# Editing a nanobody against the copper chaperone PCu(A)C

The target is the copper chaperone PCu(A)C from Simiduia, or possibly one domain of it.

Target sequence: MILRSGLLLGLLWSSWLSAEMLVSDAWARESVPGTNTSALFATIENTERKATQLVAVVVDGVDKAELHAHNEEGGMMRMRRVTGVSVAGRSSVTLAPGGYHVMLFQLRQPLKAGTELPVEFKFSNGEKVKAVARVLSPADAMPHHNH

Starting nanobody: QVQLQESGGGLVQAGGSLRLSCAASGNLNGIILMGWYRQAPGKERELVASIAFFGPTNYADSVKGRFTISRDNAKNTVYLQMNSLKPEDTAVYYCAAAREKDGILYWDKESSYDYWGQGTQVTVSS

In silico complex, binder last:
Amino acid sequence: MILRSGLLLGLLWSSWLSAEMLVSDAWARESVPGTNTSALFATIENTERKATQLVAVVVDGVDKAELHAHNEEGGMMRMRRVTGVSVAGRSSVTLAPGGYHVMLFQLRQPLKAGTELPVEFKFSNGEKVKAVARVLSPADAMPHHNH
Amino acid sequence: QVQLQESGGGLVQAGGSLRLSCAASGNLNGIILMGWYRQAPGKERELVASIAFFGPTNYADSVKGRFTISRDNAKNTVYLQMNSLKPEDTAVYYCAAAREKDGILYWDKESSYDYWGQGTQVTVSS
Repeated sequence: MILRSGLLLGLLWSSWLSAEMLVSDAWARESVPGTNTSALFATIENTERKATQLVAVVVDGVDKAELHAHNEEGGMMRMRRVTGVSVAGRSSVTLAPGGYHVMLFQLRQPLKAGTELPVEFKFSNGEKVKAVARVLSPADAMPHHNH
Repeated sequence: QVQLQESGGGLVQAGGSLRLSCAASGNLNGIILMGWYRQAPGKERELVASIAFFGPTNYADSVKGRFTISRDNAKNTVYLQMNSLKPEDTAVYYCAAAREKDGILYWDKESSYDYWGQGTQVTVSS
């Protein structure tokens, strides 16, 4: 005696018309021998309508990661810590050596070229994005090798 | 404490080339910017070129296209390749380094740099 139940379980597909923060092309500089400092770069895309800020970056094995700006103002080149990097709605920002970037201070271990570095990007809207940064040598970090 | 040792200065004819070296030693943790300043007789010391450890460079307008700053991270050494030298380039050249700090780090202000070398003389004859 086998009862045939024709009950179709509908899968709830949550089509998120996703407004989300995306991180791509994350990379970090190979550390300088005898030092405990490096830098990290990435492209951040805001697919949301509202502007949001990158407010923190957490890197395993790094005790202090800071957002910095490098720009020219009034004819002077300068660098300073910033509390956030604004990303306009439907726009992107590239963290790059000549612009906004992440300074990595107090590395617990040297960063070696060819390795990978887990990173978490934290945004003012509460969103967190995990990425993996490739550690690059100075030669591999040149623009024509930036792939 | 950071020590900076310049070398490579000398006498050269106009149109010639020299390469200056600055070897850094001591506690280099948090050193983020190195550069070259120069002081000609009767003039104030001025920025020539600077380089951040992660690549970006800055040059005085008077040397753009003729001078190149570079860094050998393995040796903790910064170089200034000086081409097409002119008598106006005659000066004492100083290496300088800046440690990370709170606030704004200006690349072209002497007060941003915490450590200085003794200087090396460059003389360009006509």

The site consists mainly of target strands, including a stretch from Met76 to Arg81 rich in methionine and arginine. Nearby lie Glu66, His68, His70, Met103, Phe105 and a loop from Val32 to Asn36. The nanobody reaches this surface with its three binding loops, CDR1, CDR2 and CDR3. Residues are numbered sequentially along each chain, not by an antibody scheme.

Every structure and outcome described here is computed, not measured. Each variant is built on the current lead, initially the starting nanobody, and compared with it.

Variant 1. Gly103Glu and Asp108Asn both alter CDR3, where Gly103 only grazes the target's Met79, Arg80 and Arg81, and Asp108 rests against its Met76. The variant is a better predicted binder and becomes the current lead. Glu103 remains at the fringe of the interface and Asn108 still meets Met76, so the contacts explain neither the gain nor which edit supplies it.

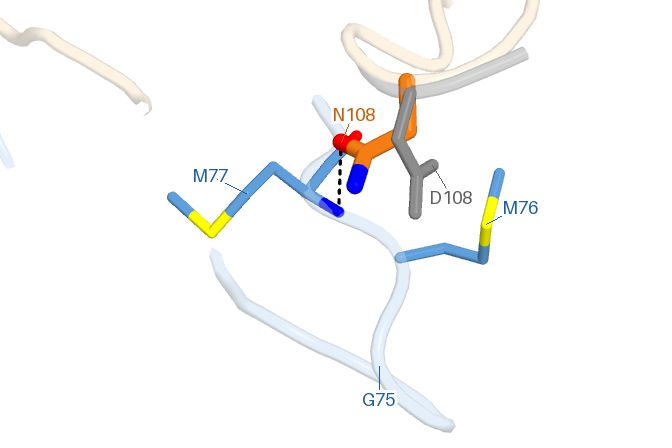
Asp108Asn beside the target's Gly75, Met76 and Met77, with the old side chain gray, the new one orange and target residues blue. Dashes in these pictures mark polar contacts in a single prediction; the text follows the consensus of the predictions, so the two can differ.

Variant 2. Pro56Thr replaces a CDR2 proline that sits against the target's His70 and Pro97. Predicted binding is greatly reduced, and the edit is dropped. The complex cannot be modelled with confidence, so no new contacts can be assigned. Proline restricts its own backbone, and the loop may depend on that stiffness or on the fit of the ring.

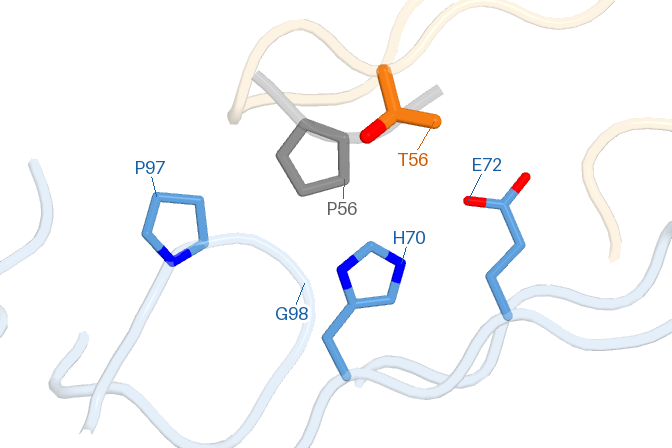
Pro56Thr with the target's His70, Glu72, Pro97 and Gly98.

Variant 3. Glu100Tyr changes a CDR3 residue that forms a salt bridge with the target's Lys64 and touches its Phe105, but also lies near the like charge of its Glu66. This variant outperforms the current lead in silico and replaces it. Tyr100 hydrogen bonds to Glu66 and His68 and lies against His68 and Phe105. Relief of charge repulsion, together with the new contacts, probably outweighs the lost salt bridge.

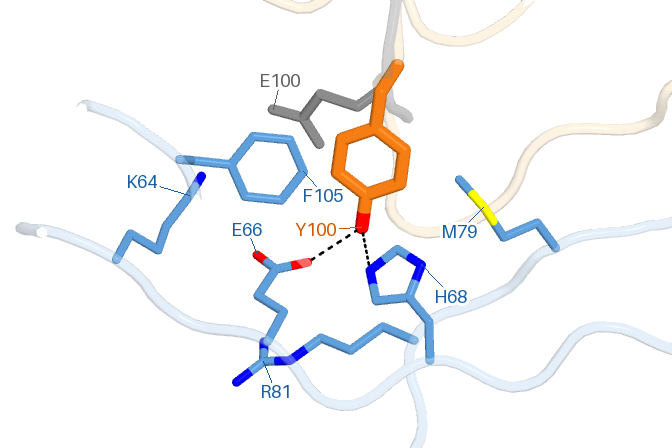
Glu100Tyr among the target's Lys64, Glu66, His68 and Phe105.

Variant 4. Ile32Phe enlarges a CDR1 side chain that touches the target's Met79. The variant comes out far behind in the prediction and is discarded. Phe32 still meets Met79, while the binder's Asp102 now approaches the target's Glu66, an unfavorable pairing. The ring may be too bulky here, although the contacts do not account well for so large a loss.

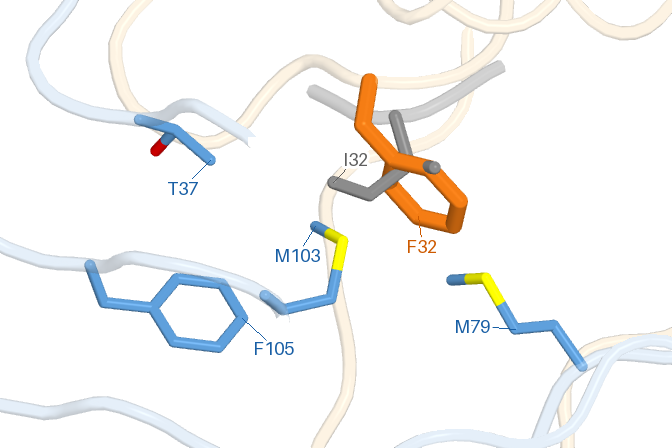
Ile32Phe near the target's Thr37, Met79, Met103 and Phe105.

Variant 5. Asn58Tyr in CDR2 is combined with Trp107Phe in CDR3. Asn58 touches the target's Met77, while Trp107 lies against its His70, Met77 and Arg78 and shares a backbone hydrogen bond with Met77. Together the edits are expected to enhance affinity, and both enter the current lead. The new residues keep the same partners, and the binder's Phe54 and Leu105 gain contact with the target's Arg29 and Met79, respectively. Aromatic rings suit methionine and may seat the loops more snugly, but neither edit can be credited alone.

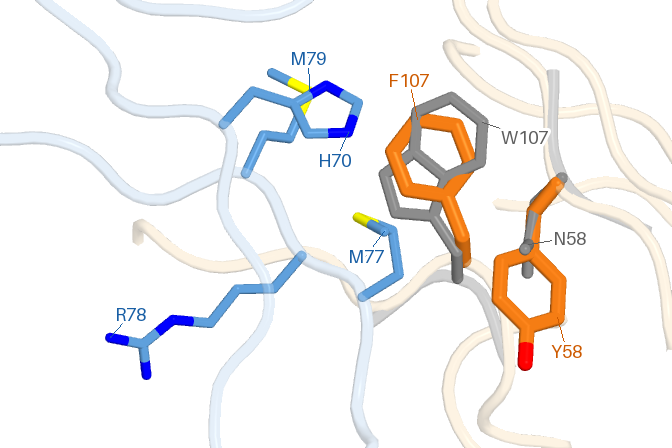
Trp107Phe and Asn58Tyr with the target's His70, Met77, Arg78 and Met79.

Variant 6. Tyr100Leu removes the side chain that hydrogen bonds to the target's Glu66 and His68 and touches its Phe105. The result is a poorer predicted binder, so tyrosine stays. Leu100 keeps only Phe105, and the binder's Leu105 loses its side-chain contact with the target's Met79. A purely hydrophobic group apparently cannot serve the polar part of this patch.

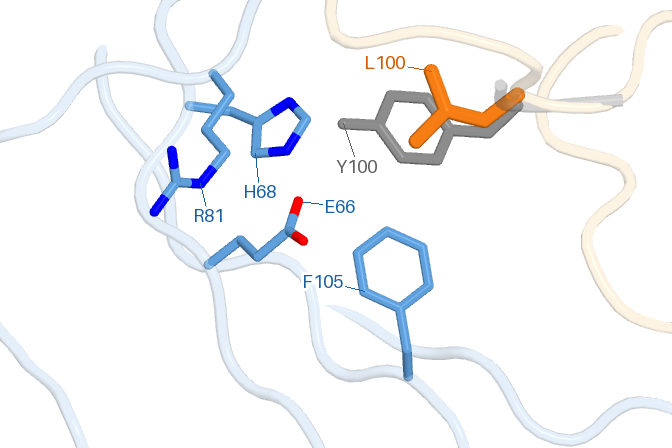
Tyr100Leu with the target's Glu66, His68, Arg81 and Phe105.

Variant 7. Phe107Leu exchanges the ring lying against the target's His70, Met77 and Arg78 for a branched chain. It underperforms by a wide margin in silico and is not kept. Leu107 preserves the backbone hydrogen bond and touches Met77 and Met79, but leaves His70 and Arg78. The binder's Phe53 and Phe54 also lose contacts, and a new salt bridge from its Asp102 to the target's Arg81 does not compensate. Hydrophobicity alone seems insufficient where a flat ring can meet histidine and arginine.

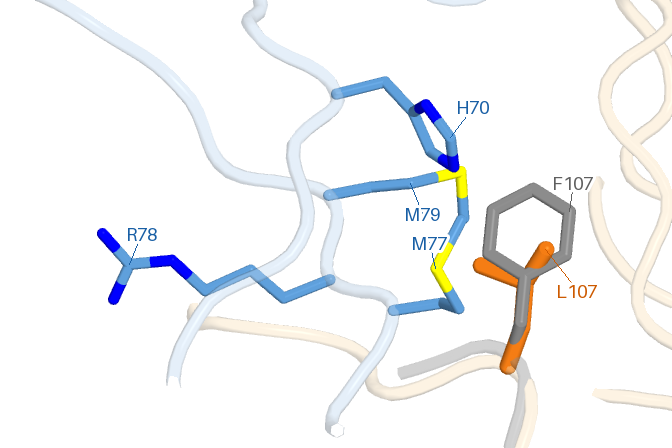
Phe107Leu beside the target's His70, Met77, Arg78 and Met79.

Variant 8. Phe53Leu is paired with Phe107Tyr. In CDR2, Phe53 covers the target's Val32, Thr37, Ser38 and Met103, while Phe107 meets its His70, Met77 and Arg78. Predicted binding is reduced, and neither edit is retained. Tyr107 keeps those partners and adds a hydrogen bond to His70, but Leu53 loses Ser38 and Met103, and the binder's Phe54 leaves the target's Phe41. Thinner CDR2 packing is a plausible cause, though the edits are not separated.

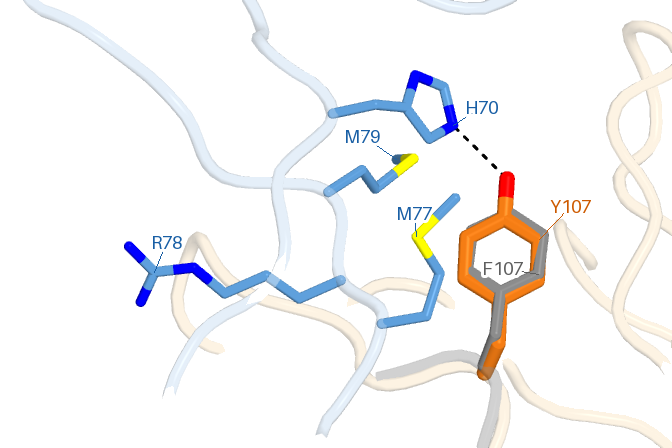
Phe107Tyr with the target's His70, Met77, Arg78 and Met79.

Variant 9. Tyr100Thr puts a short, hydroxyl-bearing side chain in place of the ring that contacts the target's Glu66, His68 and Phe105. The variant comes out behind in the prediction and is set aside. Like leucine, Thr100 touches only Phe105. Its hydroxyl probably cannot reach the other partners, which suggests that tyrosine offers length as well as hydrogen bonding.

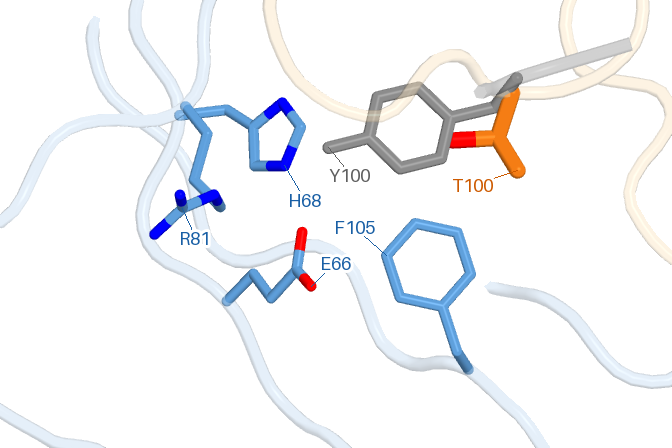
Tyr100Thr near the target's Glu66, His68, Arg81 and Phe105.

Variant 10. Asn29Phe in CDR1 accompanies Asn108Asp. Asn29 hydrogen bonds to the backbone of the target's Asn36. In the current lead, Asn108 bonds to the backbone of the target's Gly75 and Met77 and touches its Met76. The pair is expected to reduce affinity sharply and is rejected. Phe29 spreads across Gly34, Thr35 and Asn36 without the hydrogen bond, Asp108 loses the bond to Gly75, and the binder's Phe53 pulls away from the target's Thr37, Ser38 and Met103. Either edit could contribute, since each removes an amide able to donate hydrogen bonds.

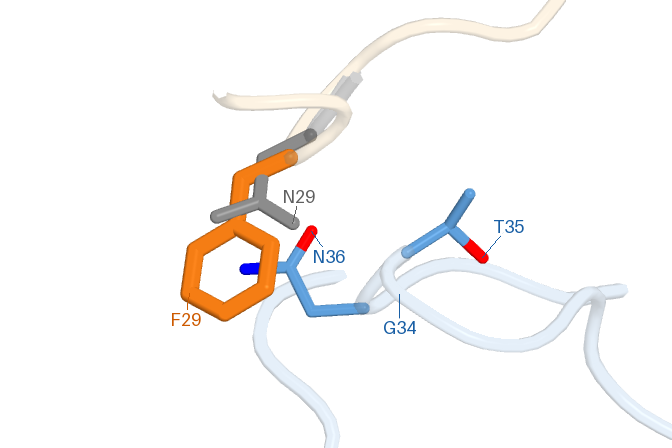
Asn29Phe against the target's Gly34, Thr35 and Asn36.

Variant 11. Tyr106Trp and Phe107Thr alter neighboring CDR3 rings, the first touching the target's Met76 and Arg78, the second its His70, Met77 and Arg78. This is a much poorer predicted binder, and the current lead stands. Trp106 adds contact with Met77, whereas Thr107 keeps the backbone hydrogen bond but otherwise meets only Met79. The binder's Glu103 also loses a salt bridge that it makes with the target's Arg81 in the current lead. Loss of the ring at 107 is a likely cause, as in variant 7, but Trp106 may share responsibility.

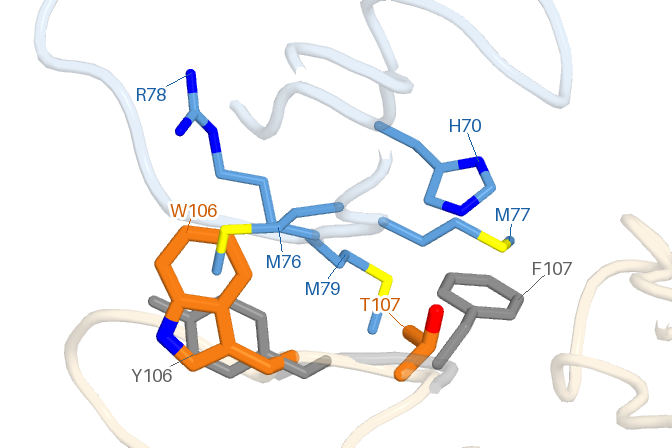
Phe107Thr and Tyr106Trp with the target's His70, Met76, Met77, Arg78 and Met79.

Variant 12. Phe107Lys substitutes a flexible, positive side chain for the ring next to the target's His70, Met77 and Arg78. Predicted binding falls steeply, so phenylalanine remains. Lys107 forms a salt bridge with the target's Glu72 and touches Met76 and Met77, but the backbone hydrogen bond disappears. The binder's Phe54 loses several partners, and like charges approach each other elsewhere. The nanobody appears to shift, at a cost that the salt bridge cannot repay.

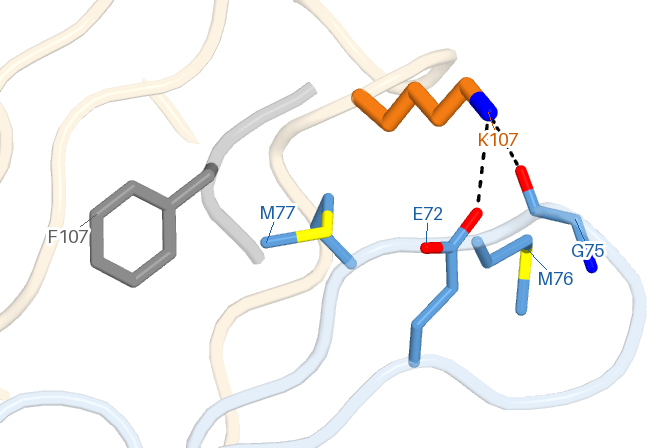
Phe107Lys with the target's Glu72, Gly75, Met76 and Met77, the old binder being laid onto the new pose.

Variant 13. Asn29Ser and Ile104Gly shorten a CDR1 residue bonded to the target's Asn36 and a CDR3 residue resting on its Arg78 and Arg80. The variant underperforms in silico and is not carried forward. Ser29 still hydrogen bonds to Asn36, but Gly104 has little contact with the target, and the binder's Glu103 gives up its backbone bond to the target's Arg81 for one to Arg78. Lost packing and a looser CDR3 may explain the decline, though serine is not tested alone.

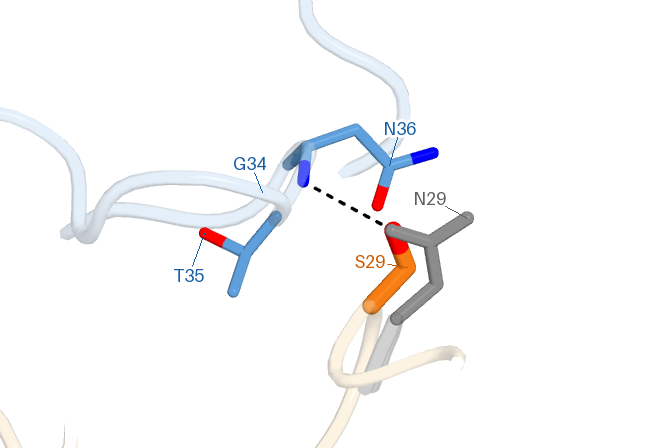
Asn29Ser beside the target's Gly34, Thr35 and Asn36.

Variant 14. Phe107Trp and Asn108Asp restore two starting residues. Phe107 contacts the target's His70, Met77 and Arg78, and Asn108 bonds to the backbone of its Gly75 and Met77. The combination is expected to reduce affinity and is dropped. Trp107 keeps the same partners, but Asp108 loses both hydrogen bonds, and the contacts gained by the binder's Phe54 and Leu105 in variant 5 disappear. This is consistent with a preference for the smaller ring, the neutral amide or both.

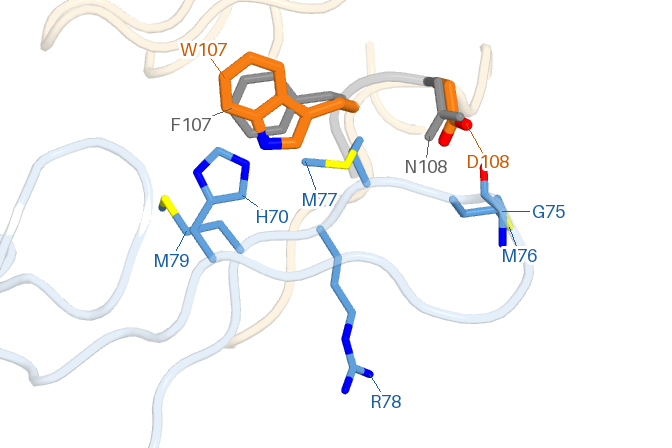
Phe107Trp and Asn108Asp with the target's His70, Gly75, Met76, Met77 and Arg78.

Variant 15. Tyr106Glu places an acid where a ring lies against the target's Met76 and Arg78. It comes out far behind in the prediction and is not adopted. Glu106 touches only Met76 and makes no salt bridge with Arg78. The arginine seems to serve here as a surface for a ring to lie on, so an opposite charge is a poor substitute.

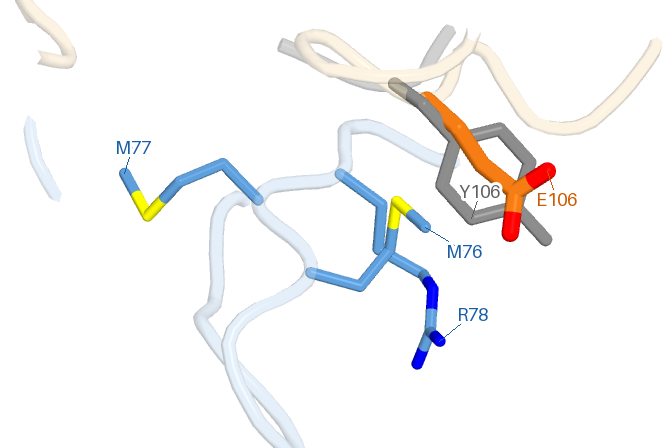
Tyr106Glu with the target's Met76, Met77 and Arg78.

The best design overall is variant 5, which carries Asn58Tyr, Glu100Tyr, Gly103Glu, Trp107Phe and Asp108Asn. It is a far better predicted binder than the starting nanobody, and its interface is modelled with confidence.

Final nanobody: QVQLQESGGGLVQAGGSLRLSCAASGNLNGIILMGWYRQAPGKERELVASIAFFGPTYYADSVKGRFTISRDNAKNTVYLQMNSLKPEDTAVYYCAAARYKDEILYFNKESSYDYWGQGTQVTVSS

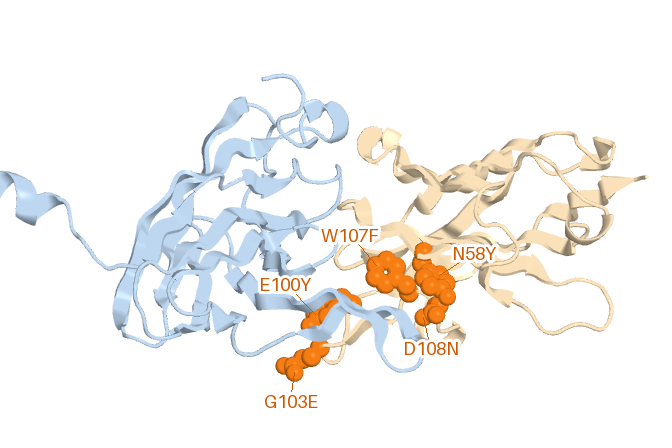
The final complex, with the target pale blue, the binder pale orange and side chains that differ from the start as orange spheres.

The predictions favor a binder whose CDR3 pairs its backbone with the target's Met77, Met79 and Arg81 and lays aromatic rings alongside. Binder position 107 favors a ring, phenylalanine in the best design, against the target's His70, Met77 and Arg78. Position 106 favors tyrosine over an acid, and position 100 favors tyrosine for its reach to the target's Glu66 and His68. Outside CDR3, the binder's Pro56 and Ile32 are best retained, and Phe54 makes broad contact, although it is never varied. Support for a hydrogen-bonding residue at 29, and for the binder's Phe53, Tyr58, Glu103, Ile104 and Asn108, is less direct because it comes from paired edits. The predictions argue against extra bulk at 32, acidic groups near the target's Glu66, and trading a well-seated ring for a smaller or charged side chain, even when a new salt bridge results.